The target is a Knr4/Smi1-like domain-containing protein from Bacillus. The site is mostly loop, with a few helix and strand residues contributing, and the binder set against it is an antibody Fv. All the structures and binding outcomes here come from computation, and none has been measured at the bench.

Target sequence: MTEEEFRAAEKSLRASFPKAYKRLLHKKNPAEIGEWIFFPIREQGRLQKTWDDVIRQNSVCREESMPDDMIVIADNGTGDKLCLKKADGVMEETVYLWDHETAGVELYAAAIGELIENEKE

Starting Fv: VH: EVQLVESGGGLVQPGGSLRLSCAASGFTFSDSDMNWVRQAPGKGLEWVGEIMNKKYSYTTHYAESVKGRFTISRDDSKNSLYLQMNSLKTEDTAVYYCAREDNGFRNNRLLNVGFHPWGQGTTVTVSS VL: DIVMTQTPLSLSVTPGQPASISCKSSQSLLDDYGRNRWNWVLQKPGQSPQRLIYEASYRFSGVPDRFSGSGSGTDFTLKISRVEAEDVGVYYCMQLYDGYTFGQGTKLEIK

Backbone model:
């Protein structure tokens, strides 16, 4: 994918991604960490393969109970989501878990880098 | 009731231009990604192009056969989709359908499930 | 480009008898999530296309259960267990793996 494709997602979400998120999706799109599958950045050359993108997941497909300042970035097939908190036009590095049964949000990892290390064992 | 109605078809000479319209009702048009699909006489269906919603800055994508000649646009305030066709060729003769991209949900994941609804179609004939 | 090849192109069936339509893609339509990116669409005479089957085998709401889809990868089949007069029309297979491509269509008629 291109930097322009990343900027399109940032423009739509009105916040910039952390560098660790950008590195992850540049390596593989969609990306995987353990059982978490990250929603892709939409690629002009791979429209169907990147159809379920991060913009879609944070617009018409967004859970009504999701806090307004959370950007959904991954799921694990159970209904649970990983999120980044949006503040002042920036997505913070802390990774949160949104629990689909309770709609509760809790700290999951200090950053995507920590999430990667935790899944390595 | 979810509905799409095309208009603007007609007879045009090769090299000419024509603008098709599609009026939408019964759903939130501004949240939808919209498509044009055509069907030449006695032939099968061919995807023409798409226009994404506002969250994607109305980005468009086209089939190679029409790229550079056709332009898709929309006006969300009028619930309307448009197809501007320039430099028309005889092989562009077809019934043109507008169609809304349809979404499904399986195994806790969203997926593209094709098109619903389709409009009734409008006929474009490109002939000398 | 993904090519979708349907067989047969035309089919005449006595009411109440089964019908089977095959479609073959030029490459696997199985995505990274294990999903078959393959649909069936029906166009009844004088009407616009309508949705029938998604992901090779799942019926859309309102589609009678006499319609069933099967297959995986490159080979897909649509079956109608007992053909009724309202089933006449042209059946298209459709891929959504890379862009959108339709097969040539199979015309179903009643004898």

Binder residues carry H: or L: for the heavy or light chain, and residues without a prefix belong to the target. Numbering is sequential along each chain and follows no antibody scheme.

In the starting model, CDR-H3 gathers around Trp51, with H:Glu101, H:Asn103, H:Leu110 and H:Asn112 all against it. Salt bridges join H:Asp33 and H:Glu101 to Arg56, H:Glu50 to Arg42, and H:Arg109 to Asp75. H:Tyr56 lies across Arg42, Asp53 and Ile55, while light-chain tyrosines meet Ile37, Gln48 and Lys49. Each step makes one substitution in the reference, meaning the best design so far, and is judged against it.

Step 1 is H:D31N in CDR-H1, and for this variant the predicted affinity holds about steady. The aspartate rests against Val60, and so does the asparagine. The two are nearly the same shape, so the contact seems to have little need of the charge. The starting design remains the reference.

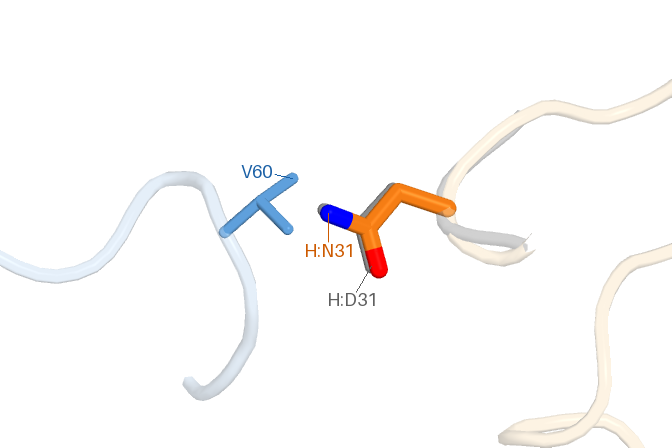
H:D31N beside Val60, with the old side chain in gray, the new one in orange and the target in blue. These views use one predicted model apiece and draw its polar contacts as dashes; a bond that most other predictions lack is treated as absent in the text.

Step 2 is L:D98N in CDR-L3. Compared with the reference, this binder shows a large loss of predicted affinity. The aspartate only grazes Gln48, and the asparagine grazes Gly45 and Gln48, which hardly explains such a drop. The charge may matter for the loop's conformation or for longer-range attraction to the target. L:Asp98 stays.

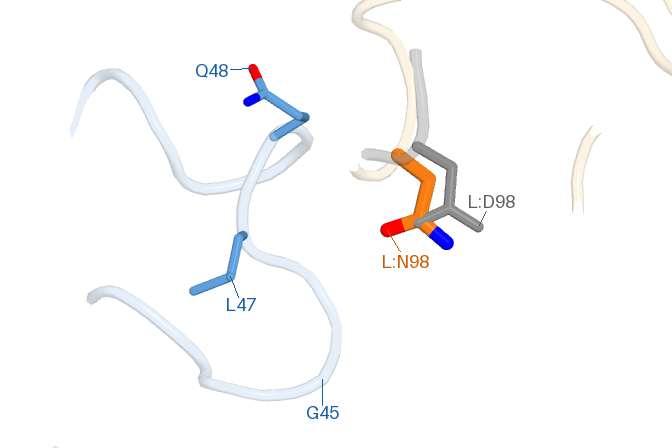
L:D98N with target residues Gly45, Leu47 and Gln48.

When L:D32Y is applied to CDR-L1 in step 3, binding is expected to strengthen. The aspartate has no consistent partner on the target, whereas the tyrosine lies against Pro30 and Ile37 and hydrogen-bonds to Glu32. Tyrosine plausibly suits this patch because its ring covers nonpolar surface while its hydroxyl serves a carboxylate that aspartate would tend to repel. Elsewhere, H:Asn108 picks up contact with Gly79, and L:Tyr33 gains a hydrogen bond to Asp52. The substitution is carried forward.

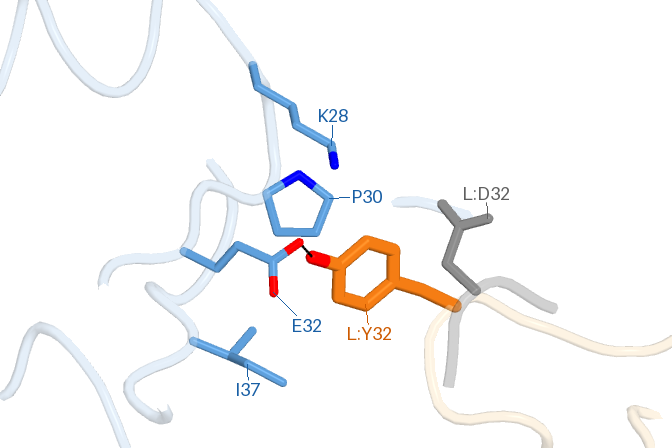
L:D32Y among target residues Lys28, Pro30, Glu32 and Ile37.

Step 4, H:N112Y in CDR-H3, leaves predicted affinity greatly diminished against the new reference. The asparagine hydrogen-bonds to Gln48 and sits against Trp51. With tyrosine, the complex cannot be modelled reliably, so there are no new contacts to read. My inference is that the ring is too large for a space where a small amide serves both neighbours. H:Asn112 is kept.

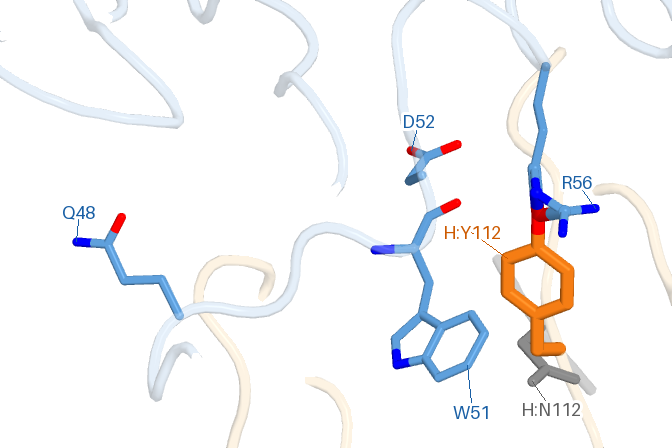
H:N112Y with target residues Gln48, Trp51, Asp52 and Arg56.

In step 5, H:L111W, one residue back along the loop, is predicted to be strongly unfavorable for binding. Leucine and tryptophan both make only glancing contact with Trp51. The variant even adds a salt bridge from H:Arg109 to Asp52 and packing between L:Tyr32 and Glu32, so the contacts do not account for the loss. The indole may be hard to accommodate within the antibody itself. The leucine stays.

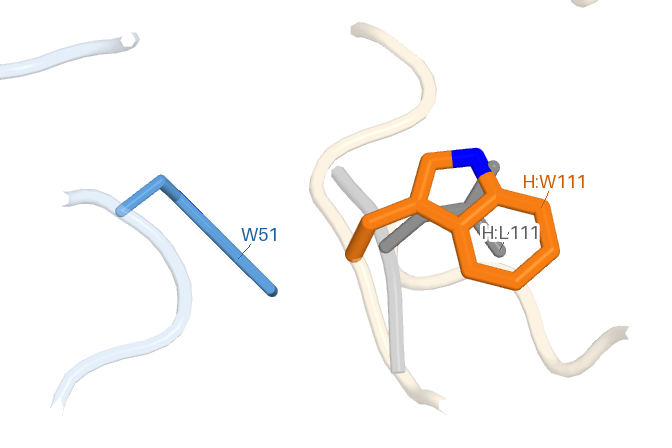
H:L111W next to the target's Trp51.

Step 6 makes L:G99Y in CDR-L3, and binding would be expected to suffer badly. The glycine just brushes Gln48, and the tyrosine variant has no trustworthy placement on the target. Glycine allows tight turns and close approaches that other residues do not, and either could be at stake here. The reference is unchanged.

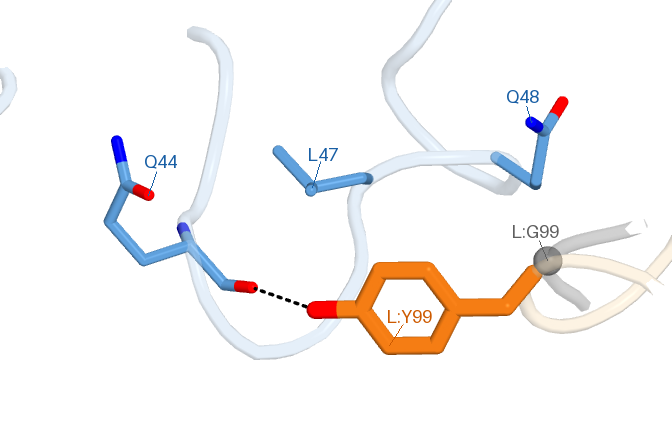
L:G99Y with target residues Gln44, Leu47 and Gln48.

For H:E101D in CDR-H3, step 7, the predicted affinity declines sharply. The glutamate lies against Trp51, hydrogen-bonds to it and forms a salt bridge with Arg56, while the aspartate variant yields no dependable model of the complex. Since the charge is the same and only a methylene is removed, reach and carboxylate geometry are probably what count. H:Glu101 is retained.

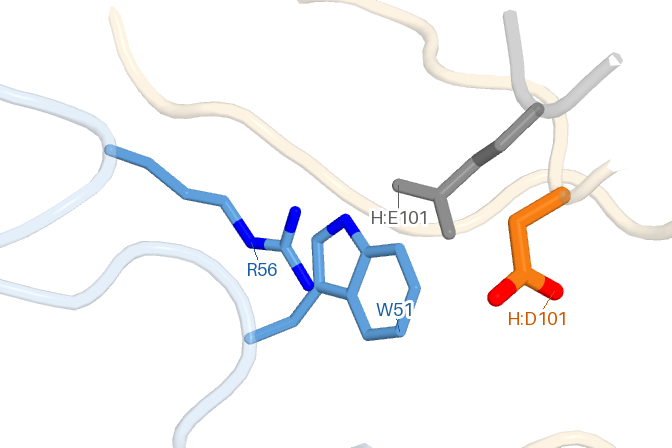
H:E101D with the target's Trp51 and Arg56.

In step 8, the binder carrying L:L96Y in CDR-L3 shows a large loss of computed affinity relative to the reference. The leucine is only marginally in contact with Gln48, yet with tyrosine the binding mode becomes uncertain. So little direct contact suggests an indirect role, perhaps in supporting the surrounding loops. The substitution is dropped.

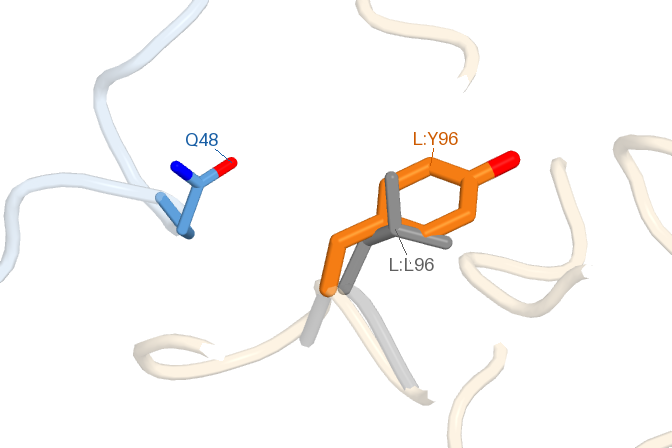
L:L96Y near the target's Gln48.

When L:L96M is applied at the same position in step 9, binding is predicted to weaken, though less than with tyrosine. Methionine skims Gln48 just as leucine does, so the target contacts offer no explanation. Taken together, the two variants suggest a space fitted to leucine's branched shape, which a flexible chain fills imperfectly and an aromatic ring fits worse. L:Leu96 stays.

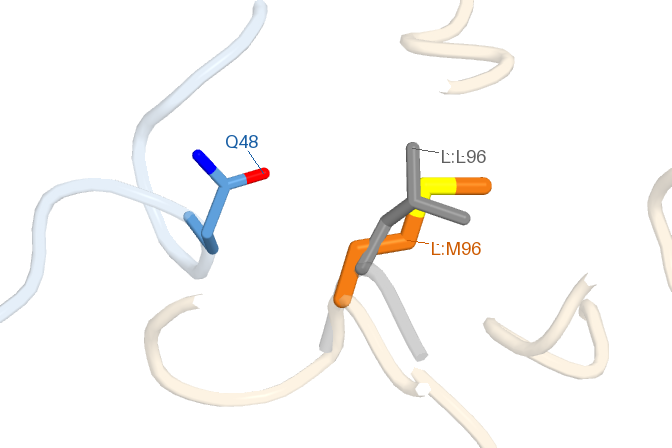
L:L96M near the target's Gln48.

Step 10 is H:S57Y in CDR-H2, with predicted affinity diminished versus the reference. The serine scarcely reaches Lys11, whereas the tyrosine settles against it. There is also new packing of L:Tyr32 with Glu32 and of L:Tyr33 with Asp52. None of this explains the decline, but it shows that added contact need not make a better design. The serine is kept.

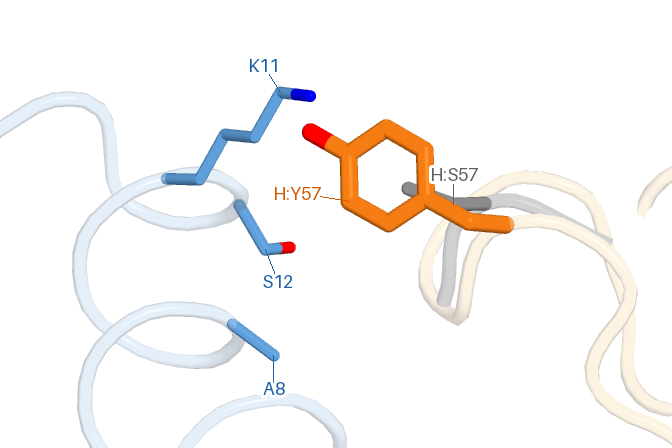
H:S57Y with target residues Ala8, Lys11 and Ser12.

In step 11, L:Y33F in CDR-L1 is computed to be highly unfavorable for binding. The tyrosine contacts Ile37 and hydrogen-bonds to Asp52; phenylalanine touches both but cannot make that bond. The effects also spread. H:Asp31 loses Val60, and H:Asn108 loses its hydrogen bond to the Gly77 backbone and its contact with Thr78. In return, L:Arg35 forms a salt bridge with Asp52 and H:His61 gains packing against Gln44. The cost could lie in the missing hydroxyl bond, the wider rearrangement or both. The reference keeps its tyrosine.

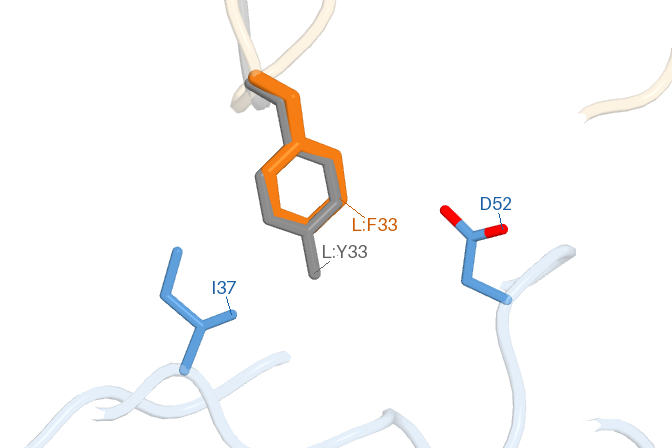
L:Y33F with the target's Ile37 and Asp52.

With H:N103M made in CDR-H3 in step 12, binding would be expected to improve. The asparagine rests on Trp51 alone, and methionine keeps that contact while extending to Cys61. A longer, flexible, nonpolar side chain is probably a better match for an indole and a cysteine, and it avoids the cost of stripping water from an amide. H:N103M joins L:D32Y in the reference.

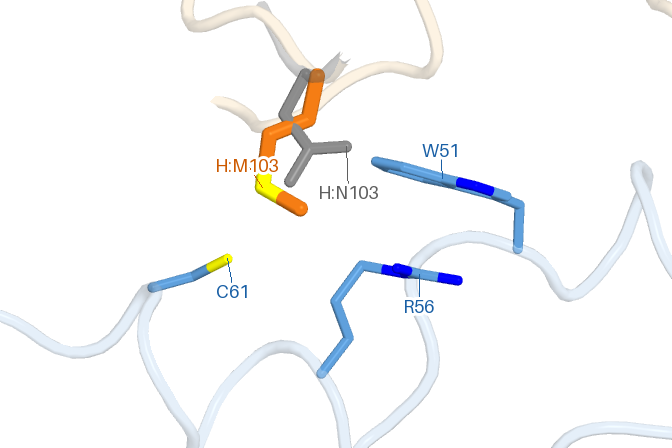
H:N103M with target residues Trp51, Arg56 and Cys61.

Step 13 is H:R109P, also in CDR-H3, and for this variant the predicted affinity falls steeply. The arginine lies against Asp75 and forms a salt bridge with it. The proline variant cannot be placed on the target with any assurance. Proline removes the charge and the backbone NH and also constrains the loop, so this one substitution cannot tell us which matters most. H:Arg109 stays.

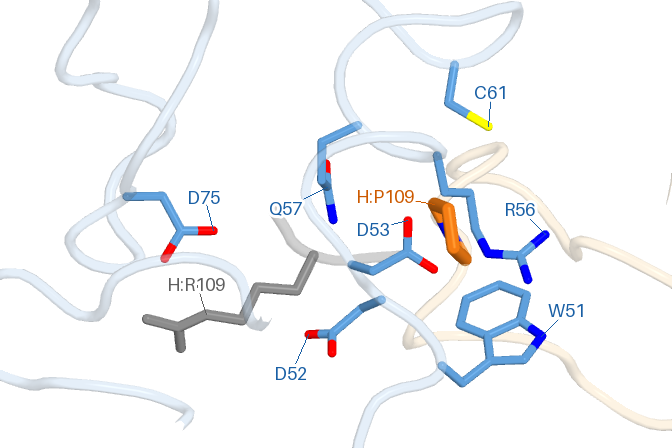
H:R109P laid onto the earlier design's pose, with target residues including Trp51, Asp52, Arg56 and Asp75.

In step 14, the binder carrying H:K55Y in CDR-H2 shows a gain in predicted affinity over the reference. The lysine's contribution at this stage is a hydrogen bond from its backbone to Ser12. Tyrosine preserves that bond and adds packing against Ser59 and Val60, where a broad ring presumably covers the surface better than a mobile, charged chain. The gain comes even though H:Glu101 loses its salt bridge to Arg56. This substitution is carried forward too.

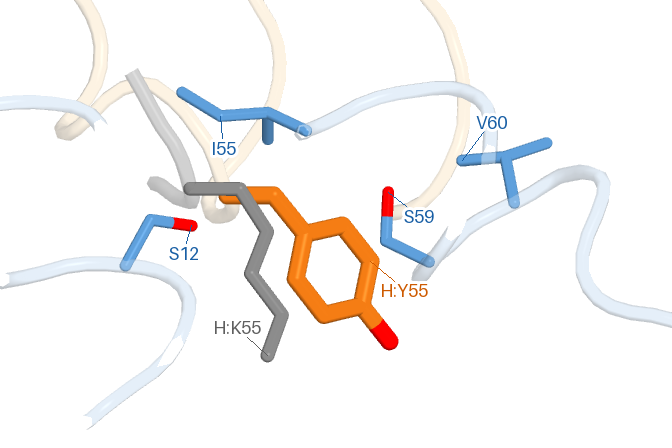
H:K55Y with target residues Ser12, Ile55, Ser59 and Val60.

When L:Y33L is applied in step 15, predicted binding persists essentially unchanged. In this reference the tyrosine contacts Ile37 but no longer hydrogen-bonds to Asp52. Leucine makes only slight contact with Ile37, and the neighbouring L:Tyr32 loses its hydrogen bond to Glu32. Since leucine also lacks a hydroxyl, the phenylalanine result cannot mean that one is always required. The two were tried in different references, so the difference may reflect context as well as side-chain shape. The substitution is not adopted.

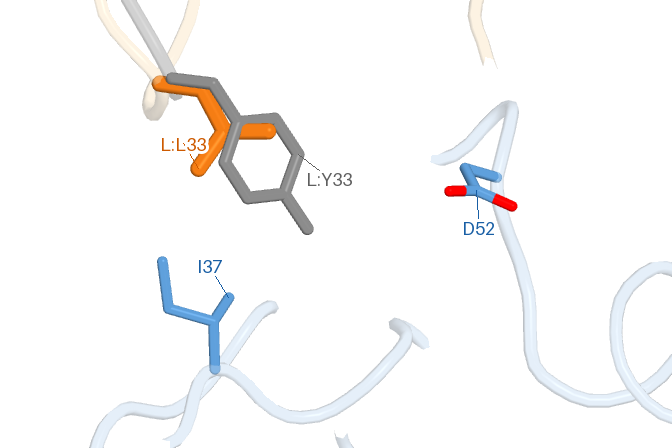
L:Y33L with the target's Ile37 and Asp52.

The best design overall is the one from step 14, combining L:D32Y, H:N103M and H:K55Y. It is predicted to bind far better than the starting Fv, and its interface is modelled with confidence.

Its sequence: VH: EVQLVESGGGLVQPGGSLRLSCAASGFTFSDSDMNWVRQAPGKGLEWVGEIMNKYYSYTTHYAESVKGRFTISRDDSKNSLYLQMNSLKTEDTAVYYCAREDMGFRNNRLLNVGFHPWGQGTTVTVSS VL: DIVMTQTPLSLSVTPGQPASISCKSSQSLLDYYGRNRWNWVLQKPGQSPQRLIYEASYRFSGVPDRFSGSGSGTDFTLKISRVEAEDVGVYYCMQLYDGYTFGQGTKLEIK

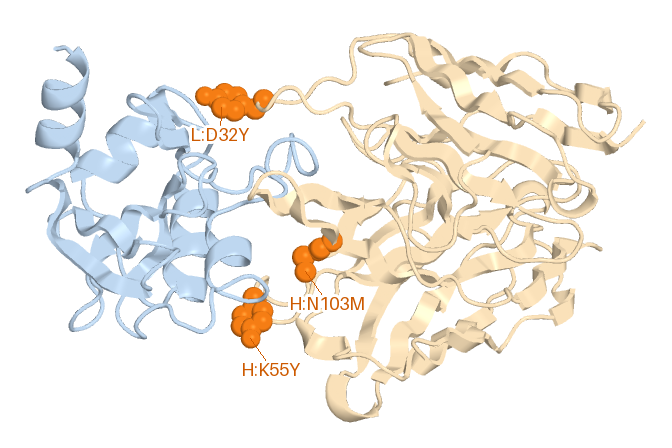
The whole final complex, with the target in pale blue, the binder in pale orange and the side chains from L:D32Y, H:N103M and H:K55Y as orange spheres.

What the predictions favor against this target is a closely fitted CDR-H3 around Trp51. That means the full length of glutamate at H:101, a small amide at H:112 that also reaches Gln48, and nonpolar side chains at H:103 and H:110 spanning Trp51 and Cys61, with arginine at H:109 facing Asp75. Around this core, they favor tyrosine at L:32, over Pro30, Glu32 and Ile37, and at H:55, over Ser59 and Val60. H:Asp33 on Arg56, H:Tyr56 on Arg42, Asp53 and Ile55, and the CDR-L3 tyrosines on Gln48 and Lys49 also carry the modelled interface, though no step tests them. There is some latitude at H:31, which accepts aspartate or asparagine, and at L:33, where leucine is tolerated in the best design although phenylalanine fares badly in an earlier one.

The predictions disfavor aromatic bulk at H:57, H:111, H:112, L:96 and L:99, as well as proline at H:109, methionine at L:96 and asparagine at L:98. Several of these positions hardly meet the target, so sparse contact is no sign that a residue is free to change. Larger side chains pay off in these models where they reach nearby nonpolar surface, at Pro30 and Ile37, at Val60 and at Cys61, while leaving the fit around Trp51 intact.